# Side-chain replacements in a minibinder against FlbT

The target is flagellum biosynthesis repressor protein FlbT 1 from Alsobacter metallidurans.

Target sequence: MRVDAGEVPVSFVLELKHHEVAYVGRAVLRNEGDRARITIDGHVPILREKEFMDPLTAKSPAENLYVAIQEMYLSGSDDAAGDFFSASRKLLSSLPHAQEPVSQLTNLVLTQEMSKALKVARTLIHLEGKSA

Starting binder: MSEKERMKELAKLMEKLLLSKTGDNIPFNLSDFEDELDEIAPSGSPRTKRFLSKFIDFFKSEIEEAEKELKKLQ

The predicted pose of the binder on its target:
Amino acid sequence: MRVDAGEVPVSFVLELKHHEVAYVGRAVLRNEGDRARITIDGHVPILREKEFMDPLTAKSPAENLYVAIQEMYLSGSDDAAGDFFSASRKLLSSLPHAQEPVSQLTNLVLTQEMSKALKVARTLIHLEGKSA
Amino acid sequence: MSEKERMKELAKLMEKLLLSKTGDNIPFNLSDFEDELDEIAPSGSPRTKRFLSKFIDFFKSEIEEAEKELKKLQ
Repeated sequence: MRVDAGEVPVSFVLELKHHEVAYVGRAVLRNEGDRARITIDGHVPILREKEFMDPLTAKSPAENLYVAIQEMYLSGSDDAAGDFFSASRKLLSSLPHAQEPVSQLTNLVLTQEMSKALKVARTLIHLEGKSA
Repeated sequence: MSEKERMKELAKLMEKLLLSKTGDNIPFNLSDFEDELDEIAPSGSPRTKRFLSKFIDFFKSEIEEAEKELKKLQ
């Protein structure tokens, strides 16, 4: 797994309920026992179960944007970059006031601040839902 | 201009280029973007450079698609 500069610099504490998962890079971590508390040291991309968006369920431009960033974050690969640009254009066309947040997202991806980029993308999903 | 400021300006240019198709008469100029990339290349991370290369590929793919559609009309 490749980790670019700018990933989480400190210990990450992960609490998992029975059968709850977390996504750690290319791996899925599943708790088979009672509630667990795990410390992860290192620079590795992590998403909790509720932060992960199933790519098969993403429908809207903002959701597709989220999934593209998620793929680039977890994989360390830019193979989803085309999907990112396509979703950005569709979002800008359908949501006229998304220009500033999309510019912010692009800047965050350029500087490899993927965790922050996902947070901005989540707010865009909410904004998109309000205008529907 | 600092690297951080250059990245913000680059992000704005990328957004402007993504919007160029939606009714703005600003022509796409891939050569100008490549010149901007060359100015930041010594300071940019390898991943940042690969992401920017994917941006260029995105527009090249659109040009190829448009040429294909034009041939259908002939």

All structures and effects on binding described here are computer predictions, not laboratory measurements.

## E62D

The starting binder is the first reference, the design to beat. This candidate shortens its Glu62, which forms a salt bridge from helix 3 to the target's Arg89. The modelled interaction is essentially unchanged, so the reference stays. Asp62 keeps the bridge, suggesting that either acid can reach.

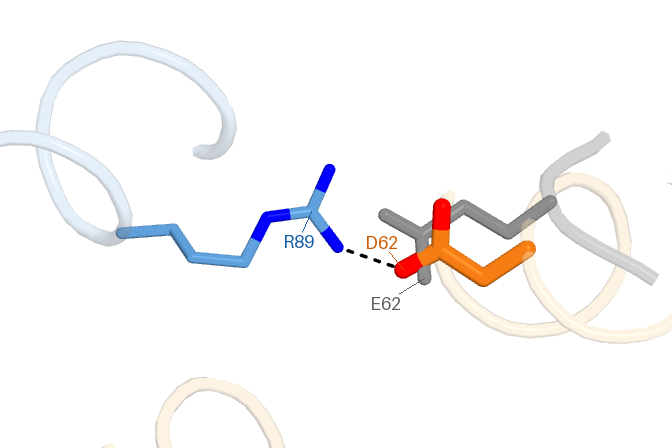
E62D beside target Arg89, with the old side chain gray, the new one orange and target residues blue. The close-ups each come from a single predicted structure, whose polar contacts are dashed; the text follows the consensus of the predictions, so the two can differ.

## L18D and F59D

Binder Leu18, in helix 1, rests against target Phe85 and makes a backbone hydrogen bond with Arg89, which the binder's Phe59 only grazes. With both replaced by aspartate, the candidate is much less likely to bind, by the model. It has no reliable placement on the target. Charges at these hydrophobic positions may disrupt the interface, the fold or both.

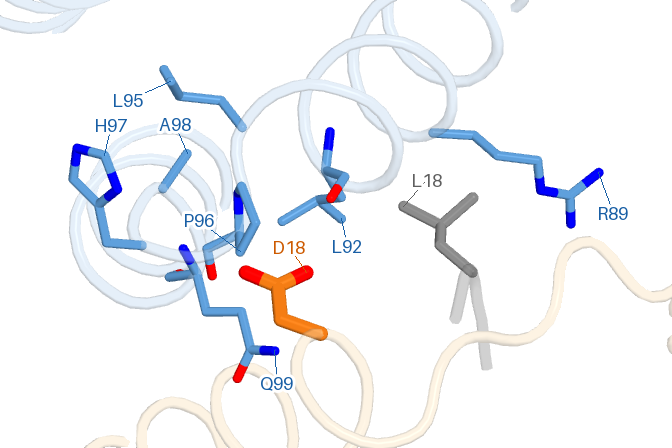
L18D laid onto the earlier pose, with target residues including Arg89, Leu92 and Gln99.

## K21L

Binder Lys21, in helix 1, has no consistent contact with the target. With leucine here, the modelled interaction gets stronger, and the candidate becomes the reference. Leu21 lies against target Arg89, and the binder's Thr22 now meets Ser93, although some other contacts fade. Leucine probably suits the hydrocarbon stem of the arginine, whose charge could repel lysine.

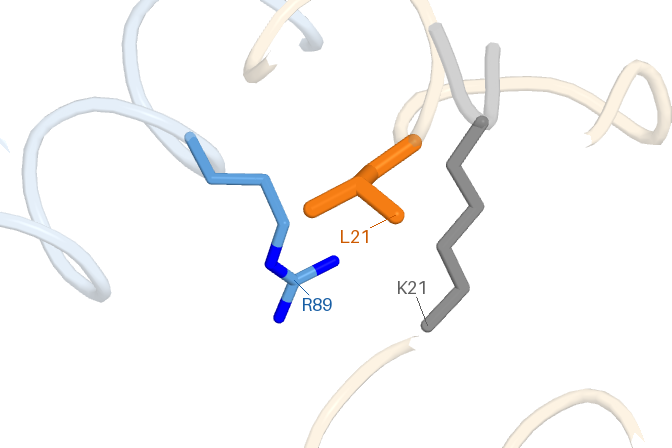
K21L beside target Arg89.

## E15W and T22Q

Binder Glu15, in helix 1, touches target Val102 and Ser103 and hydrogen-bonds to Thr106, while the binder's Thr22 meets Ser93. Enlarging both gives what is expected to be a much weaker binder. Trp15 retains only Ser103, and Gln22 just skims the target. Crowding is plausible, but either replacement could be responsible.

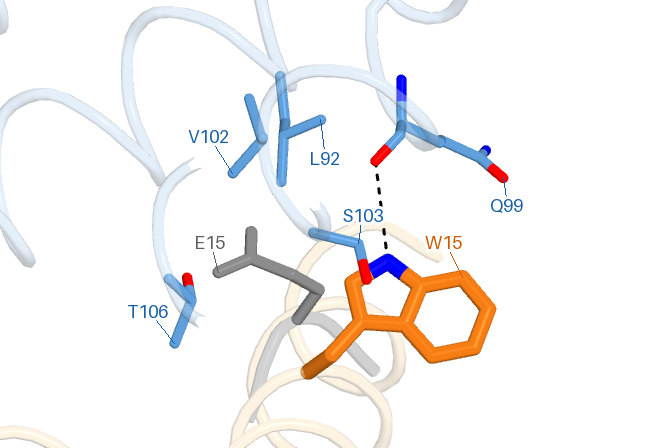
E15W among target Leu92, Gln99, Val102, Ser103 and Thr106.

## K8R and L18A

In the reference's helix 1, Lys8 brushes target Asn107 and Leu18 leans on target Leu92. After both replacements, the modelled interaction gets much weaker. The binder no longer settles into a dependable pose. Alanine may leave a hydrophobic gap, though its effect cannot be separated from that of Arg8.

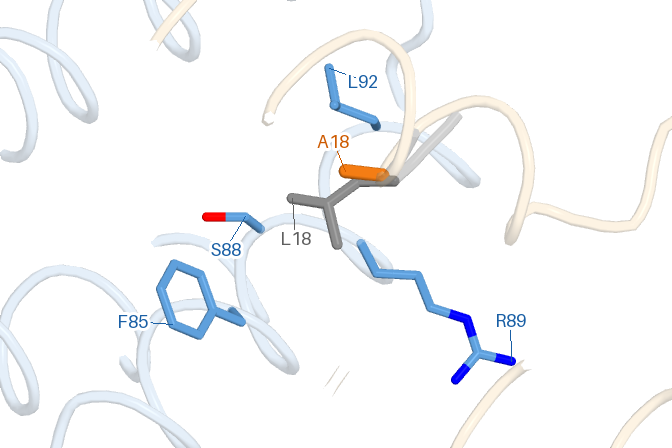
L18A with target Phe85, Ser88, Arg89 and Leu92.

## L18D

Here binder Leu18, next to target Leu92, is the only residue replaced. By the model, binding becomes far less likely. Again the pose is uncertain, and this time a single replacement is enough. A carboxylate probably pays heavily for shedding water beside a nonpolar surface.

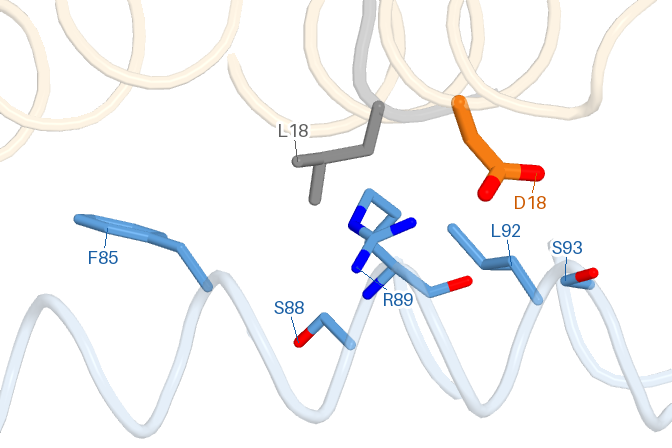
L18D laid onto the earlier pose, near target Phe85, Ser88, Arg89, Leu92 and Ser93.

## R47P

Binder Arg47, in helix 3, forms a salt bridge with target Asp78 and hydrogen bonds with Gln112 and the backbone of Met72 and Ser77. The proline candidate is expected to bind about as well, and the reference stands. Pro47 touches only Gln112, but the binder's Lys54 gains salt bridges to target Asp78 and Asp79, which may compensate.

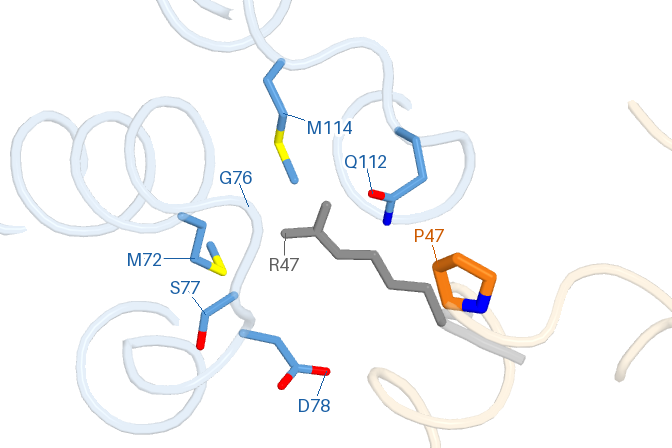
R47P near target Met72, Gly76, Ser77, Asp78 and Gln112.

## L19T and T22A

In binder helix 1, Leu19 contacts target Leu92 and Gln99, and Thr22 contacts Ser93. The candidate with both replacements is expected to be a stronger binder and takes over as the reference. Ala22 keeps Ser93, while Thr19 makes only glancing contact. Smaller side chains might help the helix settle, but the contacts do not explain the gain, and neither replacement can be credited alone.

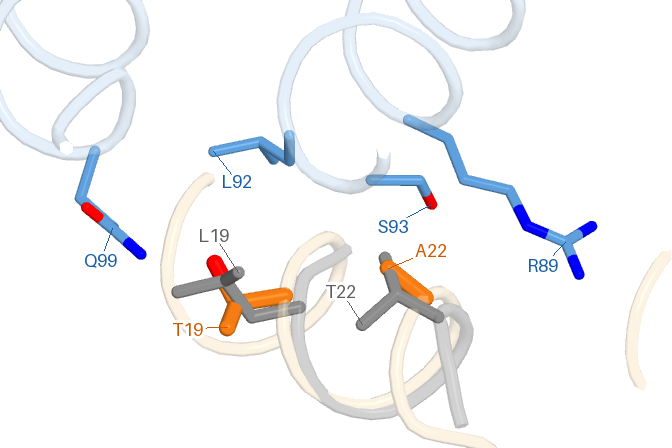
L19T and T22A facing target Arg89, Leu92, Ser93 and Gln99.

## E15D

Binder Glu15 now lies along target Gln99, Val102 and Ser103. When it is shortened to aspartate, the modelled interaction gets much weaker. Asp15 loses Gln99 but hydrogen-bonds to Thr106 and the backbone of Ser103. Those bonds may not repay the cost of holding a charge so close to the surface, and aspartate is also a poor helix former.

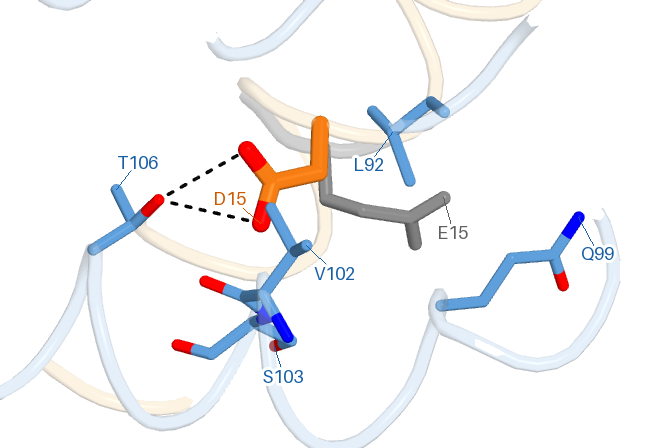
E15D among target Leu92, Gln99, Val102, Ser103 and Thr106.

## L10K and K12N

Binder Leu10 sits against target Leu110, while Lys12, also in helix 1, grazes the target's Ser103. The doubly replaced candidate is far less likely to bind, by the model. Neither new residue holds a contact with the target. Losing the leucine pairing is a likely cause, though asparagine could also destabilize the helix.

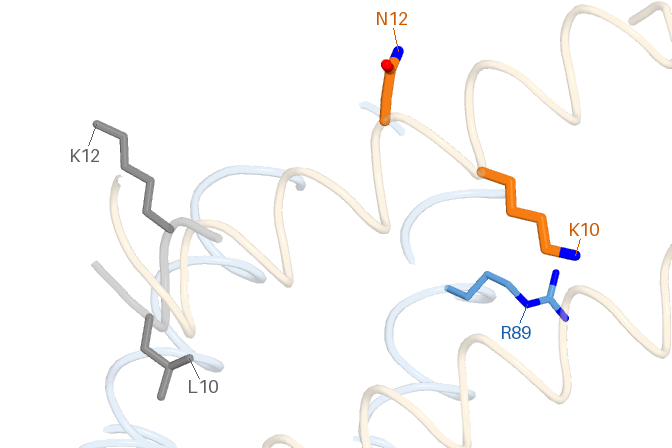
L10K and K12N, with the old binder laid onto the new pose and target Arg89 drawn.

## M7G and F58P

Binder Met7, in helix 1, touches target Thr111, and the binder's Phe58, in helix 3, covers Phe85 and Ser86. Replacing both yields what is expected to be a far weaker binder. No convincing pose emerges. Glycine and proline both remove nonpolar bulk and tend to disrupt helices, so either could be at fault.

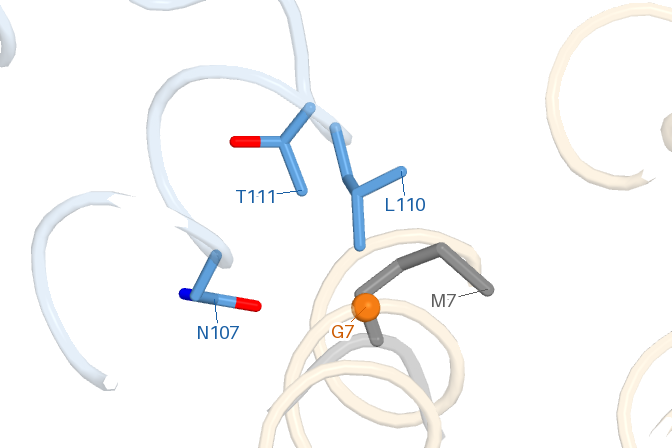
M7G near target Asn107, Leu110 and Thr111.

## F58T

This candidate replaces only binder Phe58, the ring over target Phe85 and Ser86. The modelled interaction weakens sharply. Thr58 still reaches Phe85 but loses Ser86, suggesting that a small polar side chain cannot cover this patch as the ring does.

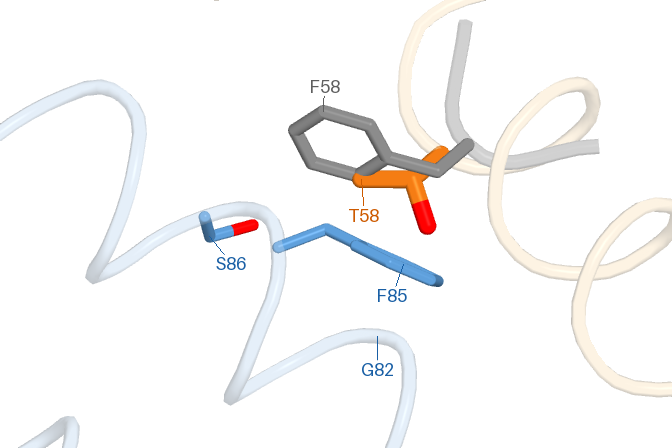
F58T with target Gly82, Phe85 and Ser86.

## T48A and A66L

In binder helix 3, Thr48 lightly touches target Leu110, and Ala66 has no lasting target contact. With both replaced, the candidate is more likely to bind, by the model, and is the new reference. Neither position gains a contact, but binder Asp24 forms a salt bridge with target Arg89 and binder Phe51 meets Met72. The benefit may be indirect, through a steadier fold, and could come from either replacement.

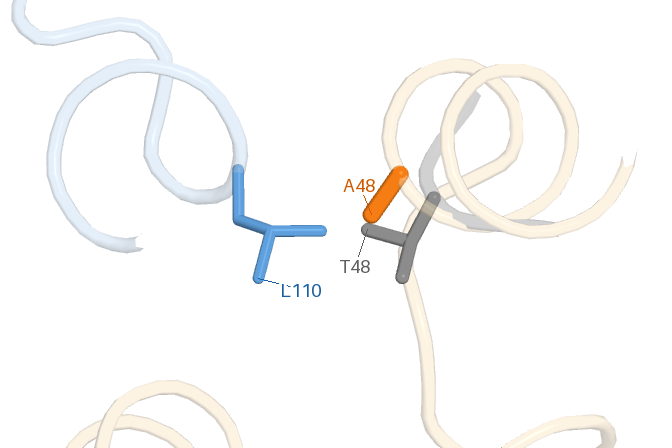
T48A beside target Leu110.

## E15R

This replacement reverses the charge of binder Glu15, which faces target Gln99, Val102 and Ser103. The result is expected to be a weaker binder. Arg15 adds contact with Leu92 and hydrogen bonds to Gln99 and Ser103, yet the binder's Asp24 loses its bridge to target Arg89. Accommodating the longer side chain may shift the binder unfavorably.

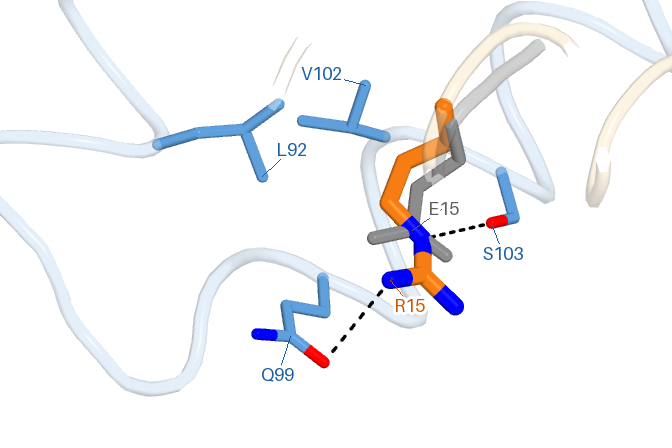
E15R among target Leu92, Gln99, Val102 and Ser103.

## R47N and F55V

Binder Arg47 bonds to the target loop from Gly76 to Asp78 and to Gln112, while the binder's Phe55 lies against Phe85. Shrinking both makes binding much less likely, by the model. The candidate has no well-defined pose. Since position 47 tolerated proline earlier, the lost ring is the likelier cause, but F55V is not tested alone.

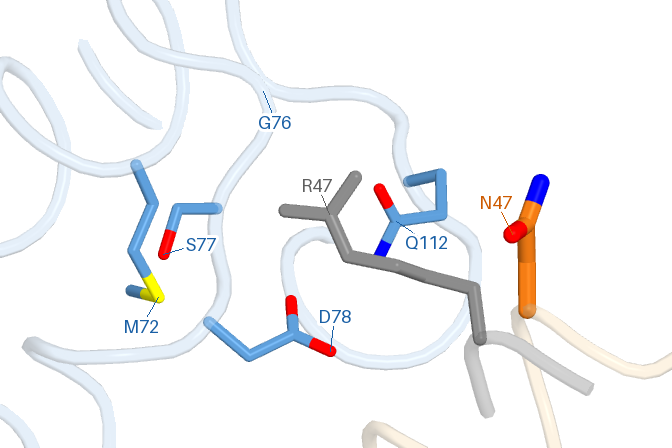
R47N near target Met72, Gly76, Ser77, Asp78 and Gln112.

## N25D

Asn25 sits in a binder loop without a regular target partner. Aspartate leaves the modelled interaction about level, so the reference is kept. Asp25 also finds no partner. Target Arg89 loses its bonds to binder Leu21 and Asp24, suggesting that these are dispensable.

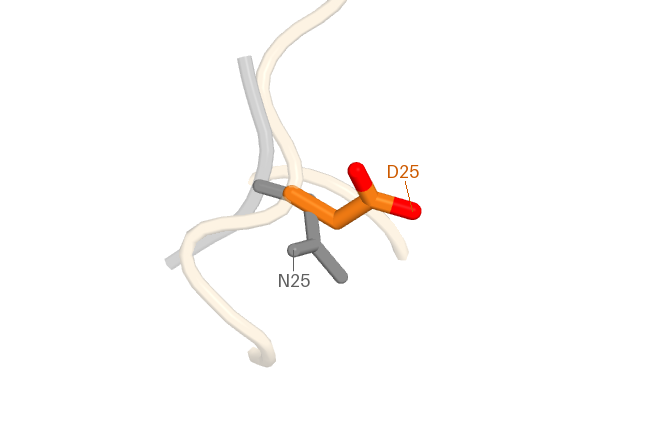
N25D, with no target residue close enough to draw.

## E15T and E62S

Binder Glu15 contacts target Gln99, Val102 and Ser103, and the binder's Glu62 pairs with Arg89. Without either charge, the candidate is expected to bind about equally well, and the reference holds. Thr15 keeps the same partners, Ser62 only brushes Arg89, and the binder's Thr19 gains contact with target Gln99. Neither acid appears essential, although opposing effects could cancel.

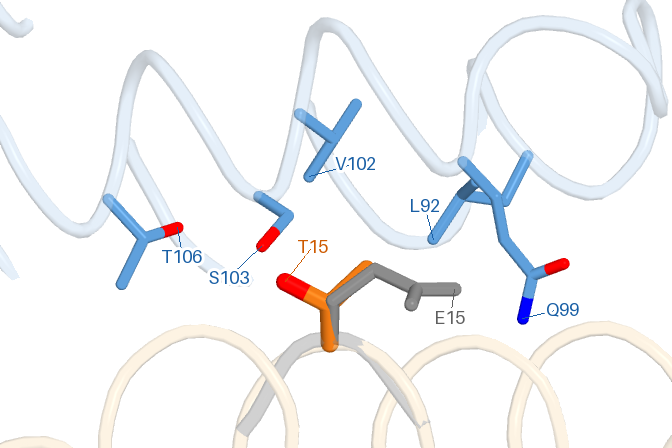
E15T among target Leu92, Gln99, Val102, Ser103 and Thr106.

## The resulting design

The best design carries L19T, K21L, T22A, T48A and A66L. It is expected to be a much stronger binder than the starting design, and its interface is predicted with confidence.

Final binder: MSEKERMKELAKLMEKLLTSLAGDNIPFNLSDFEDELDEIAPSGSPRAKRFLSKFIDFFKSEIEELEKELKKLQ

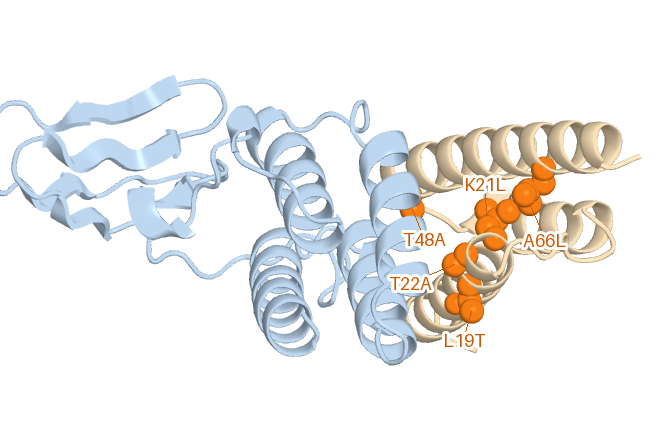
The final complex, with the target pale blue, the binder pale orange and side chains that differ from the start as orange spheres.

## What this target wants from a binder

The predictions favor hydrophobic cover over target Phe85 and Leu110. Binder Met14, Leu18, Phe55 and Phe58 surround the former, Met7 and Leu10 meet the latter, and Phe51 spans both. The clearest evidence supports keeping leucine at 18 and a large ring at 58, and placing leucine at 21 against target Arg89. Support for Met7, Leu10 and Phe55 comes from paired replacements, while Met14 and Phe51 are untested.

Smaller residues at binder positions 19 and 22 are favored as a pair, as is Ala48 with Leu66. Position 15 accepts glutamate, or threonine alongside Ser62, but fares worse with aspartate or arginine. The salt bridges from binder positions 24, 47 and 62 appear optional.

The predictions argue against putting charges in the hydrophobic face, trimming its large side chains, or adding hydrogen bonds on the assumption that more must be better.